# Editing a nanobody against the helical face of RsbW

The nanobody covered a mostly helical surface of the serine/threonine-protein kinase RsbW from Paracoccus, where exposed hydrophobic side chains lay among charged ones, next to a loop. All structures and binding effects described here were predicted by computation, and none was measured.

Target sequence, possibly one domain of the protein: MSRTEFTIRATLEEVDGLSRSLADLARPCLPAEKLVGLEIAVAEALNNVVLHGYKGREGTISAALVIRDAAVTVEIRDRGQRVPEGALAAARSLDDLDPLVESGRGLGLIAGLSDRLDYDSGPDGNRLTLEFDRQDAAA

Starting nanobody: QVQLVESGGGLVQAGGSLRLSCAASGFTFPILMMAWYRQAPGKEREWVAAIVVDSGLIKYADSVKGRFTISRDNAKNTVYLQMNSLKPEDTAVYYCYVLSKGKYWGQGTQVTVSA

Predicted complex (target, then binder):
Amino acid sequence: MSRTEFTIRATLEEVDGLSRSLADLARPCLPAEKLVGLEIAVAEALNNVVLHGYKGREGTISAALVIRDAAVTVEIRDRGQRVPEGALAAARSLDDLDPLVESGRGLGLIAGLSDRLDYDSGPDGNRLTLEFDRQDAAA
Amino acid sequence: QVQLVESGGGLVQAGGSLRLSCAASGFTFPILMMAWYRQAPGKEREWVAAIVVDSGLIKYADSVKGRFTISRDNAKNTVYLQMNSLKPEDTAVYYCYVLSKGKYWGQGTQVTVSA
């Protein structure tokens, strides 16, 4: 198991670079389609933190890439405004006809590109966790 | 029923341009992302470009950045790939990809770039 951490300012310029850096670190461990999914899901999640969590205000974002035997995990932490509870429930099920349009901050997309999504919010801030299995289900 | 129809492929000389299009229809769940992949003979399928429908986020593979432009017509659920400054190594079958409630692939369109 390995863990690599990054801390950046919550700006669109810095989040653009971070999503590629995380994908590059995961490249040896994931199938190509999941790697692209990771990069896009992380980019969308980071943009949401900047635009909706901090709403253009100053802040920091911490990200970690954790490589385990069965999965690659991306943790994204911020101290901005949290994701609404209804949006989390809709994103996890993908049963709602309109989860992304109404309240999700792109969570339906992010959930669709990852194998598992977890979100925790508390006094110390918010944590989004995305998990990507290293083997396809058929393998 | 879901359909993805690609067009715009063909034979072109190195340095030339092509524009691919993919029309998506039959989706009852919202389209979340549209993308282009390609597969050259004897190689694995590789991602080329993607556009997120809601946010407008665009990402490119390093090998095509600055030469290819992905865009979308919101009214028609159609995604485009403008390919400029084409190189022989861009020769491949290009596949449309749509993420909605599931993952959907087109049949592919051949692009051949001659030296």

Numbering is sequential along each chain and follows no antibody scheme. In the starting model, the binder's L32, M33 and V52 gathered around target L109, while S55 and L57 in CDR2 met target E44. Each step was compared with the baseline, meaning the best design up to that point.

## Step 1. Positions 32, 57 and 97

Changing L to F at position 32, L to A at position 57 and Y to F at position 97 was expected to hurt badly. In CDR1, F32 kept contact with target L109 and added G108, but alanine at CDR2 position 57 gave up the packing against target A43 and E44. Position 97 in CDR3 lost only a glancing contact with target E33. The binder's K59 also lost its links to target S19 and E39, and its D62 lost a salt bridge to target R20. No single edit could be blamed, and none was kept.

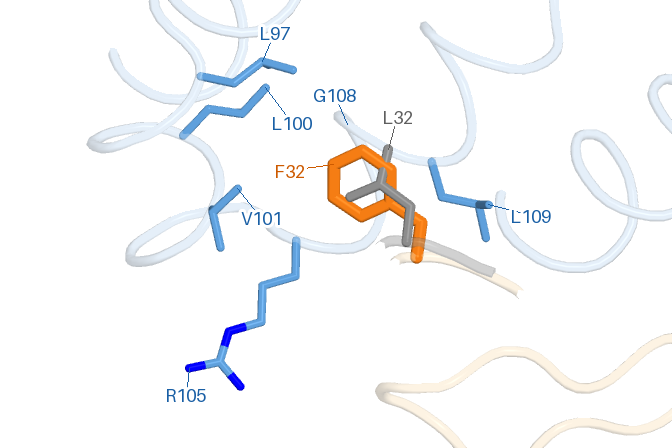
L to F at position 32, with the old side chain gray, the new one orange and target residues including R105, G108 and L109 blue. The close-ups each come from a single predicted structure, whose polar contacts are dashed; only those that persist from model to model count as bonds in the text.

## Step 2. Position 99

The edit L to F at position 99 was expected to help, and it joined the baseline. This CDR3 leucine had rested on target L113, whereas phenylalanine lay against L109 and G112. Glycine leaves room on a helix surface, which plausibly suited a broad, flat ring. Elsewhere, binder K59 gained packing with target E39, and binder F29 lost contact with target L97.

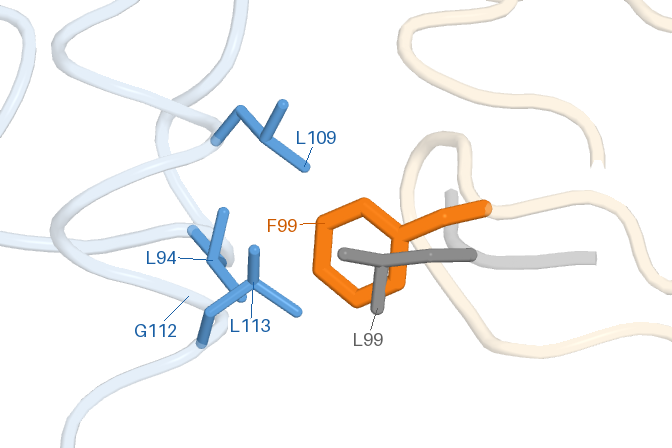
L to F at position 99, with target L94, L109, G112 and L113.

## Step 3. Position 55

S to R at position 55 was expected to hurt severely and was dropped. The CDR2 serine had formed a hydrogen bond with target E44, and with arginine the binder could not be placed reliably. An opposite charge looks attractive beside glutamate, but so long a side chain may not have fitted.

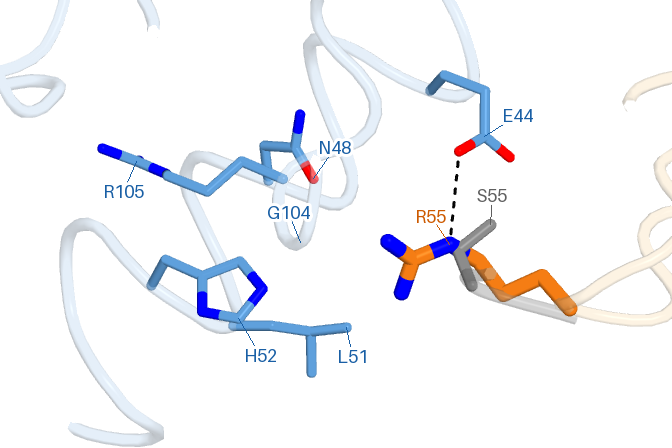
S to R at position 55, with target E44, N48, H52 and R105.

## Step 4. Position 33

Trimming M to A at position 33 was expected to hurt a great deal, so methionine stayed. From CDR1 it had reached both I40 and L109 on the target. The variant had no dependable binding geometry, possibly because alanine left a hollow between those hydrophobic residues.

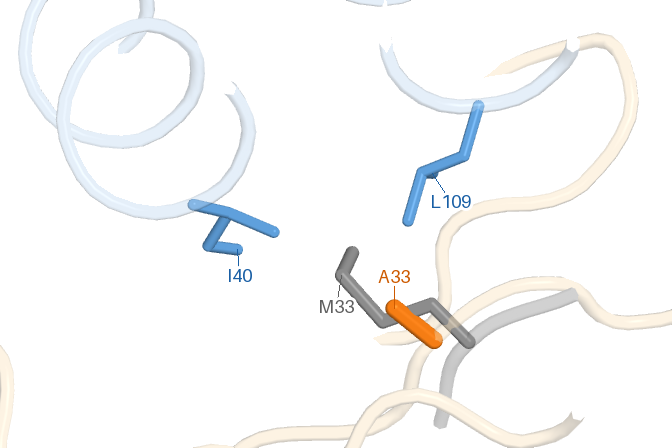
M to A at position 33, with target I40 and L109.

## Step 5. Position 99

Swapping F to I at position 99 was expected to make little difference, and the baseline kept phenylalanine. Isoleucine held on to target L109 and traded G112 for L113. Both residues reached L109, which the original leucine had not, suggesting that this contact mattered more than aromaticity.

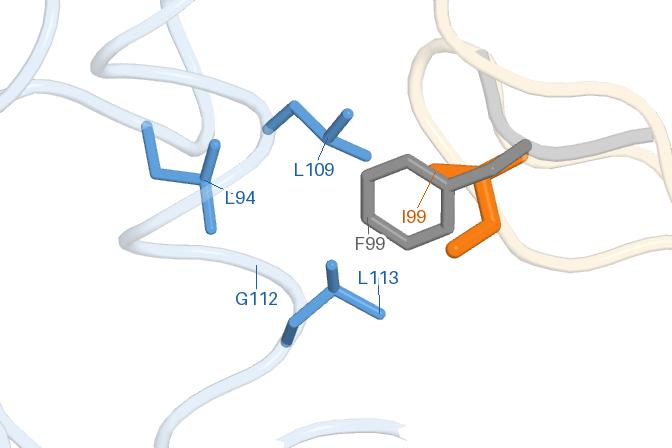
F to I at position 99, with target L94, L109, G112 and L113.

## Step 6. Position 55

The edit S to A at position 55 was expected to hurt substantially and was discarded. Alanine lacks the hydroxyl that had bonded to target E44, and no trustworthy complex emerged. Since crowding could hardly explain this, the hydrogen bond itself appeared important.

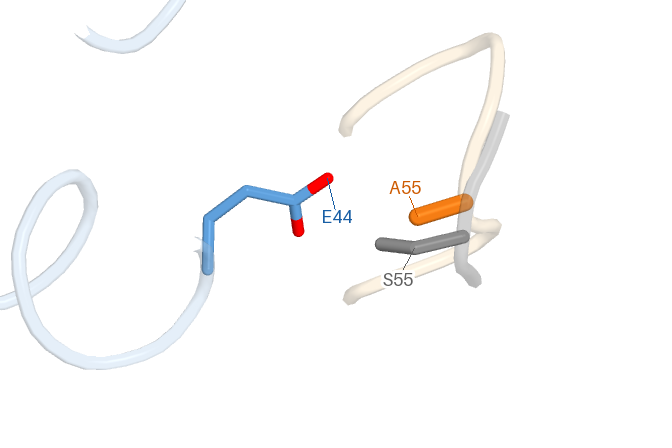
S to A at position 55, with target E44.

## Step 7. Positions 54, 57 and 99

Together, D to S at position 54, L to R at position 57 and F to I at position 99 were expected to hurt heavily, leaving the baseline unchanged. Beforehand, binder D54 had grazed target S103, binder L57 had covered target A43 and E44, and binder F99 had met target L109 and G112. The variant's placement was too uncertain to read new contacts. Isoleucine at position 99 had been neutral alone, so suspicion fell on the CDR2 edits or the combination.

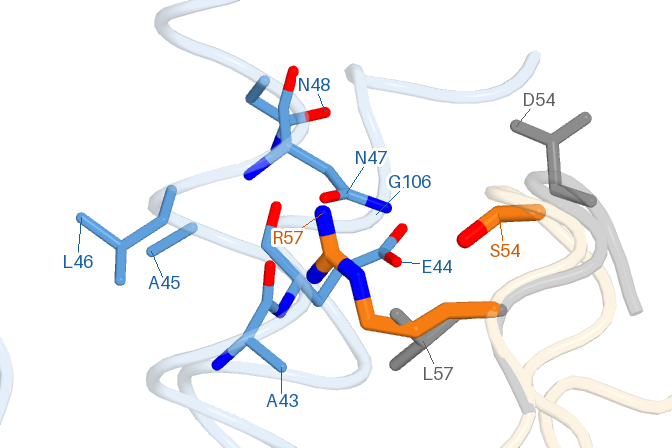
L to R at position 57 and D to S at position 54, overlaid on the earlier design's pose, with target A43, E44, N47 and G106.

## Step 8. Position 28

T to A at position 28 was expected neither to help nor to hurt, and threonine remained. This CDR1 residue had only brushed target P99, and alanine made no lasting contact, so there was apparently little to lose.

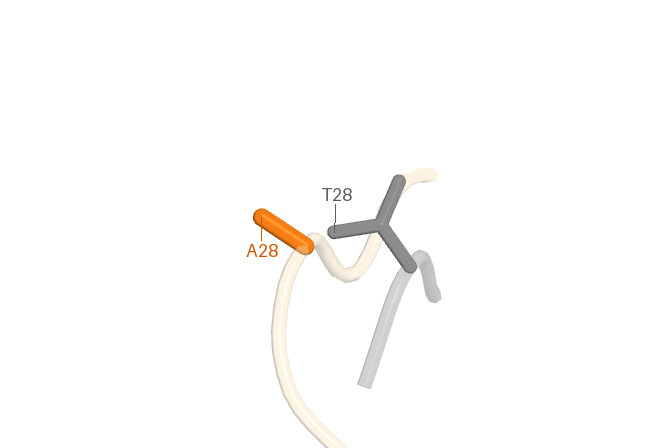
T to A at position 28, with no target residue near enough to draw.

## Step 9. Position 58

Replacing the side chain at position 58, I to K, was expected to help and was carried forward. Neither residue at this CDR2 position touched the target consistently, so the contacts did not explain the gain.

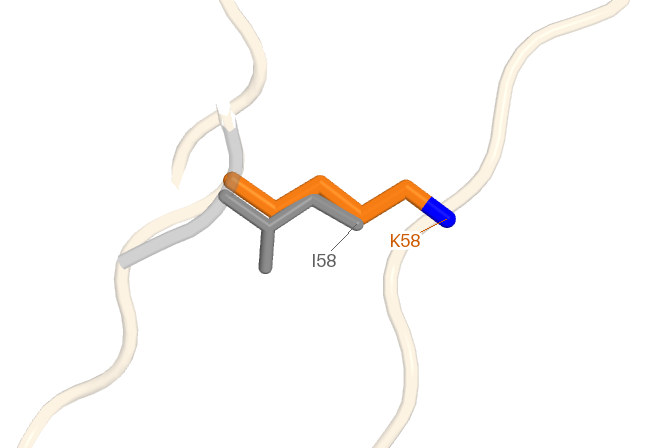
I to K at position 58, with no target residue close enough to appear.

## Step 10. Position 55

With S to K at position 55, binding was expected to be badly hurt, and serine was retained. The baseline's hydrogen bond to target E44 gave way to a complex with no reliable arrangement. As with arginine, a positive charge on a long side chain seemed a poor substitute for a short hydroxyl.

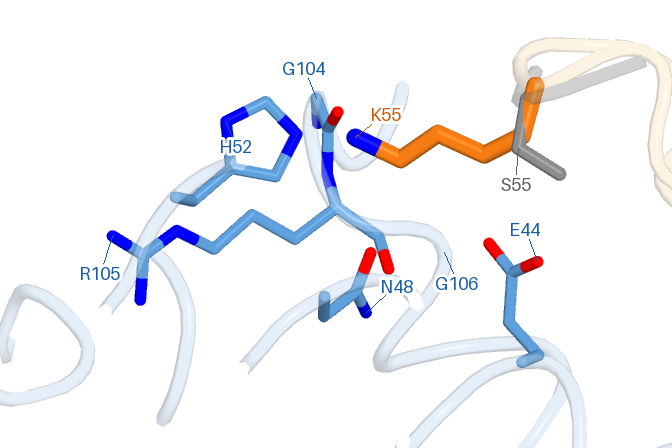
S to K at position 55, overlaid on the earlier design's pose, with target E44, N48, H52 and R105.

## Step 11. Position 55

Changing S to N at position 55 was expected to hurt greatly and was not adopted. Asparagine still formed a hydrogen bond to target E44, so the contacts alone did not account for the loss. Perhaps the site required serine's small size and bonding geometry as well as the bond.

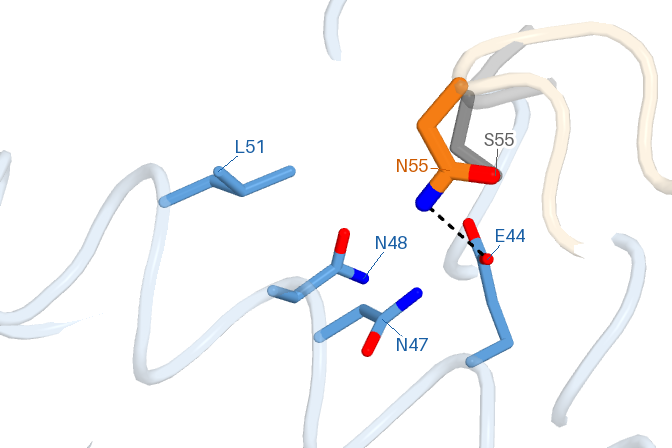
S to N at position 55, with target E44, N47, N48 and L51.

## Step 12. Positions 29, 30 and 54

The combination of F to P at position 29, P to F at position 30 and D to S at position 54 was expected to help, and all three entered the baseline.

Going into this step, binder F29 lay against target L97 again, and binder P30 against target P99. Afterward, the new P29 met target P99, while F30 reached both L97 and R105 on the target. In CDR2, D54 had sat near the similarly charged target E44, and neutral serine made light contact with target E44, R105 and G106. Binder K101 lost its packing with target D95. Better placement of the ring and relief of charge repulsion were both plausible reasons, but neither was tested alone.

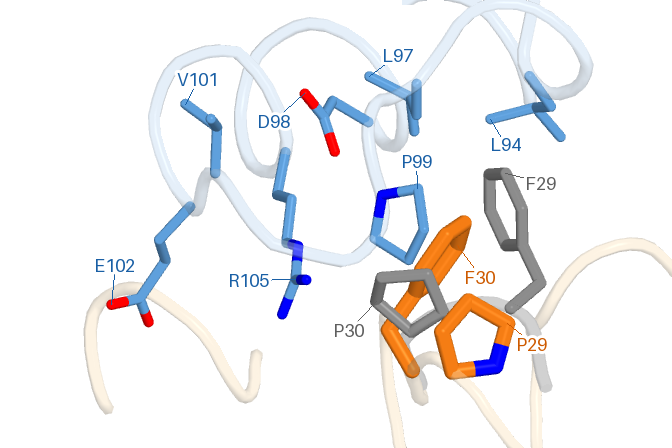
P to F at position 30 and F to P at position 29, with target L94, L97, P99 and R105.

## Step 13. Positions 29, 32 and 99

P to R at position 29, L to V at position 32 and F to I at position 99 were jointly expected to hurt severely, and were set aside. In the baseline, the proline had touched target P99, the leucine target R105 and L109, and the phenylalanine target L94, L109 and G112. The variant could not be positioned with confidence. Thinning the hydrophobic cover in several places at once may have been responsible.

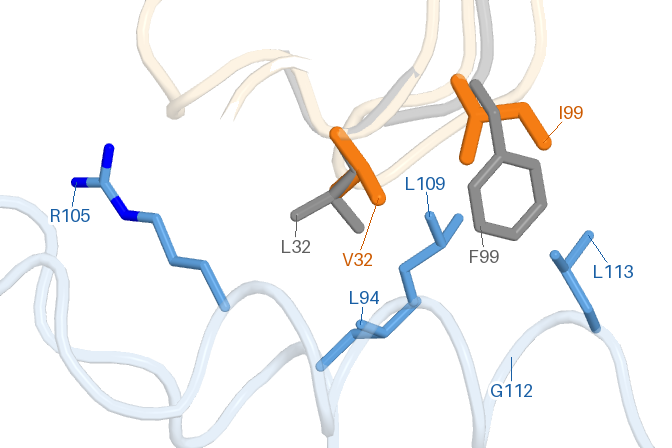
L to V at position 32 and F to I at position 99, overlaid on the earlier design's pose, with target L94, R105, L109 and G112.

## Step 14. Positions 50, 55 and 103

This step combined A to V at position 50, S to A at position 55 and K to S at position 103, and was expected to hurt sharply. The original residues had supplied packing against target I40, the hydrogen bond to target E44 and a salt bridge to target E33, respectively. No credible pose remained, and the baseline stood. Alanine at position 55 had already been damaging alone, so little could be concluded about the other two edits.

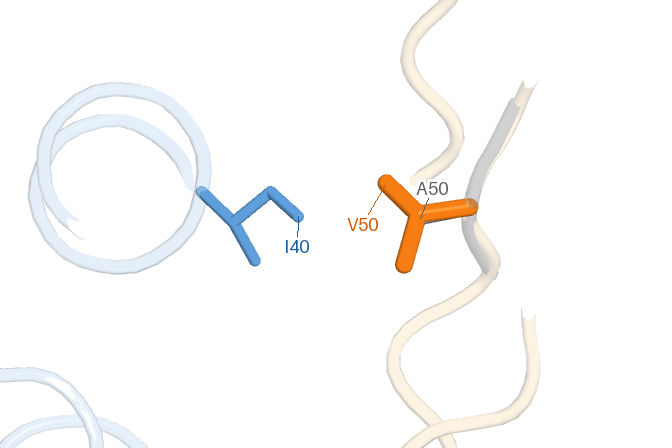
A to V at position 50, overlaid on the earlier design's pose, with target I40.

## Step 15. Position 57

On its own, L to A at position 57 was expected to hurt a great deal, so leucine stayed. It had spanned target A43, E44 and N47, whereas alanine only skimmed E44. Binder K59 lost its packing with target A43 and its proximity to the like-charged R20, and binder K65 lost a salt bridge to target D16. Leucine's bulk probably helped seat this side of the nanobody, which could also partly explain step 1.

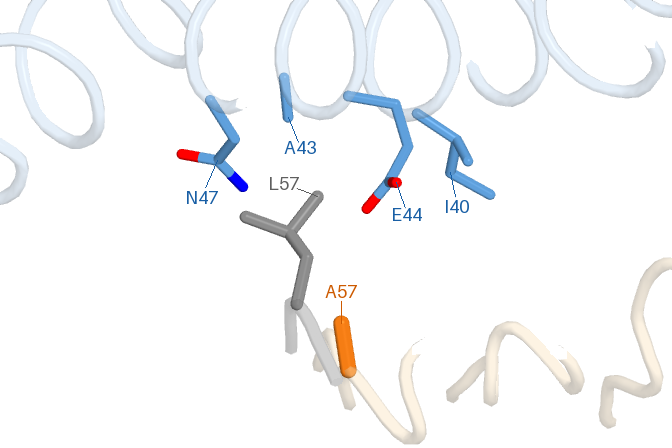
L to A at position 57, with target I40, A43, E44 and N47.

## Step 16. Position 55

The edit S to F at position 55 was expected to hurt heavily and was rejected. Phenylalanine could not replace serine's hydrogen bond to target E44, and the binder's placement became uncertain. A large nonpolar ring beside a carboxylate was likely a mismatch in both size and chemistry.

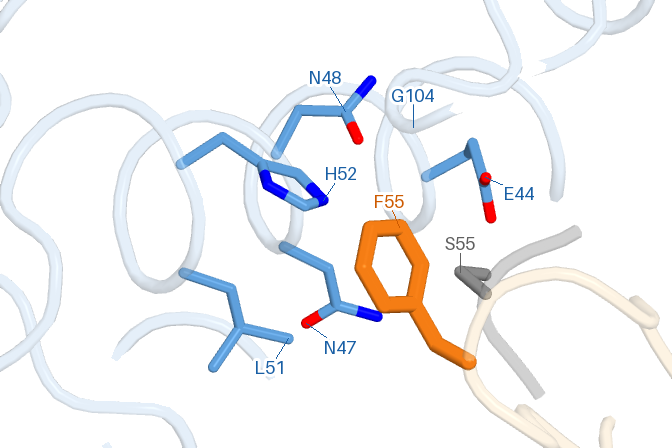
S to F at position 55, with target E44, N47, N48 and H52.

## Step 17. Positions 30, 57 and 99

Taken together, F to P at position 30, L to R at position 57 and F to L at position 99 were expected to hurt badly, and none was kept. Proline retained target L97 but lost R105, and leucine at position 99 met target L113 instead of L94, L109 and G112. Arginine lost target A43 but kept E44 and N47, adding a salt bridge to E44.

Elsewhere, binder K101 regained target D95, while the binder's P29, L32 and K59 lost interactions with target P99, R105 and D16, respectively. The new salt bridge apparently could not offset these scattered losses.

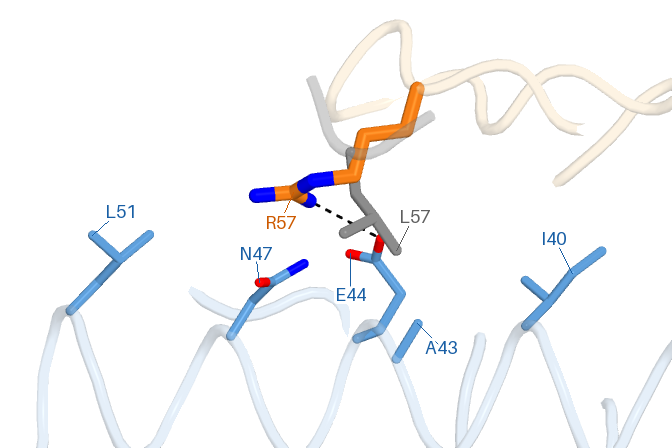
L to R at position 57, with target I40, A43, E44 and N47.

## What the predictions favored

The best design came from step 12 and was predicted to bind far better than the start. It carried F to P at position 29, P to F at position 30, D to S at position 54, I to K at position 58 and L to F at position 99.

Final nanobody: QVQLVESGGGLVQAGGSLRLSCAASGFTPFILMMAWYRQAPGKEREWVAAIVVSSGLKKYADSVKGRFTISRDNAKNTVYLQMNSLKPEDTAVYYCYVFSKGKYWGQGTQVTVSA

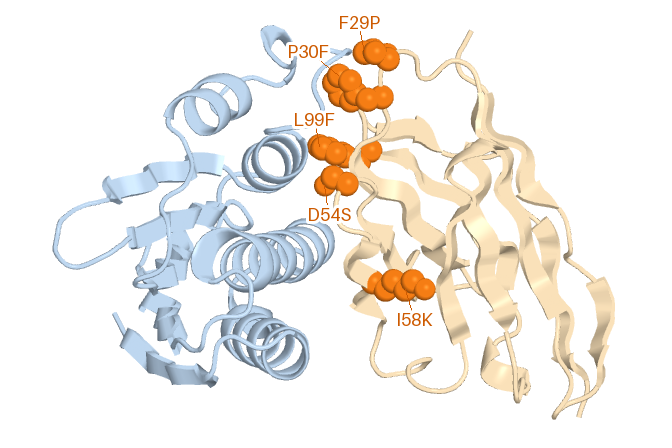
The whole final complex, with the target pale blue, the binder pale orange and side chains that differ from the start as orange spheres.

The predictions favored hydrophobic cover over target I40 and L109, supplied by the binder's L32, M33, A50, V52 and F99. Position 33 needed more reach than alanine offered, and position 99 did about equally well with phenylalanine or isoleucine. Binder P29, F30 and S54 were favored as a group, and K58 for no visible reason.

Around that core, binder W47 rested on target V36, and salt bridges joined binder K59 to target D16 and E39, binder D62 to target R20, binder K65 to target D16, and binder K103 to target E33. None of these was tested individually.

The clearest preference was beside target E44, where the models favored a small hydroxyl-bearing serine at position 55 and a full-sized leucine at position 57. They argued against shrinking M33 or L57 to alanine, and against replacing S55, even with a positive residue that seemed to complement the target's charge.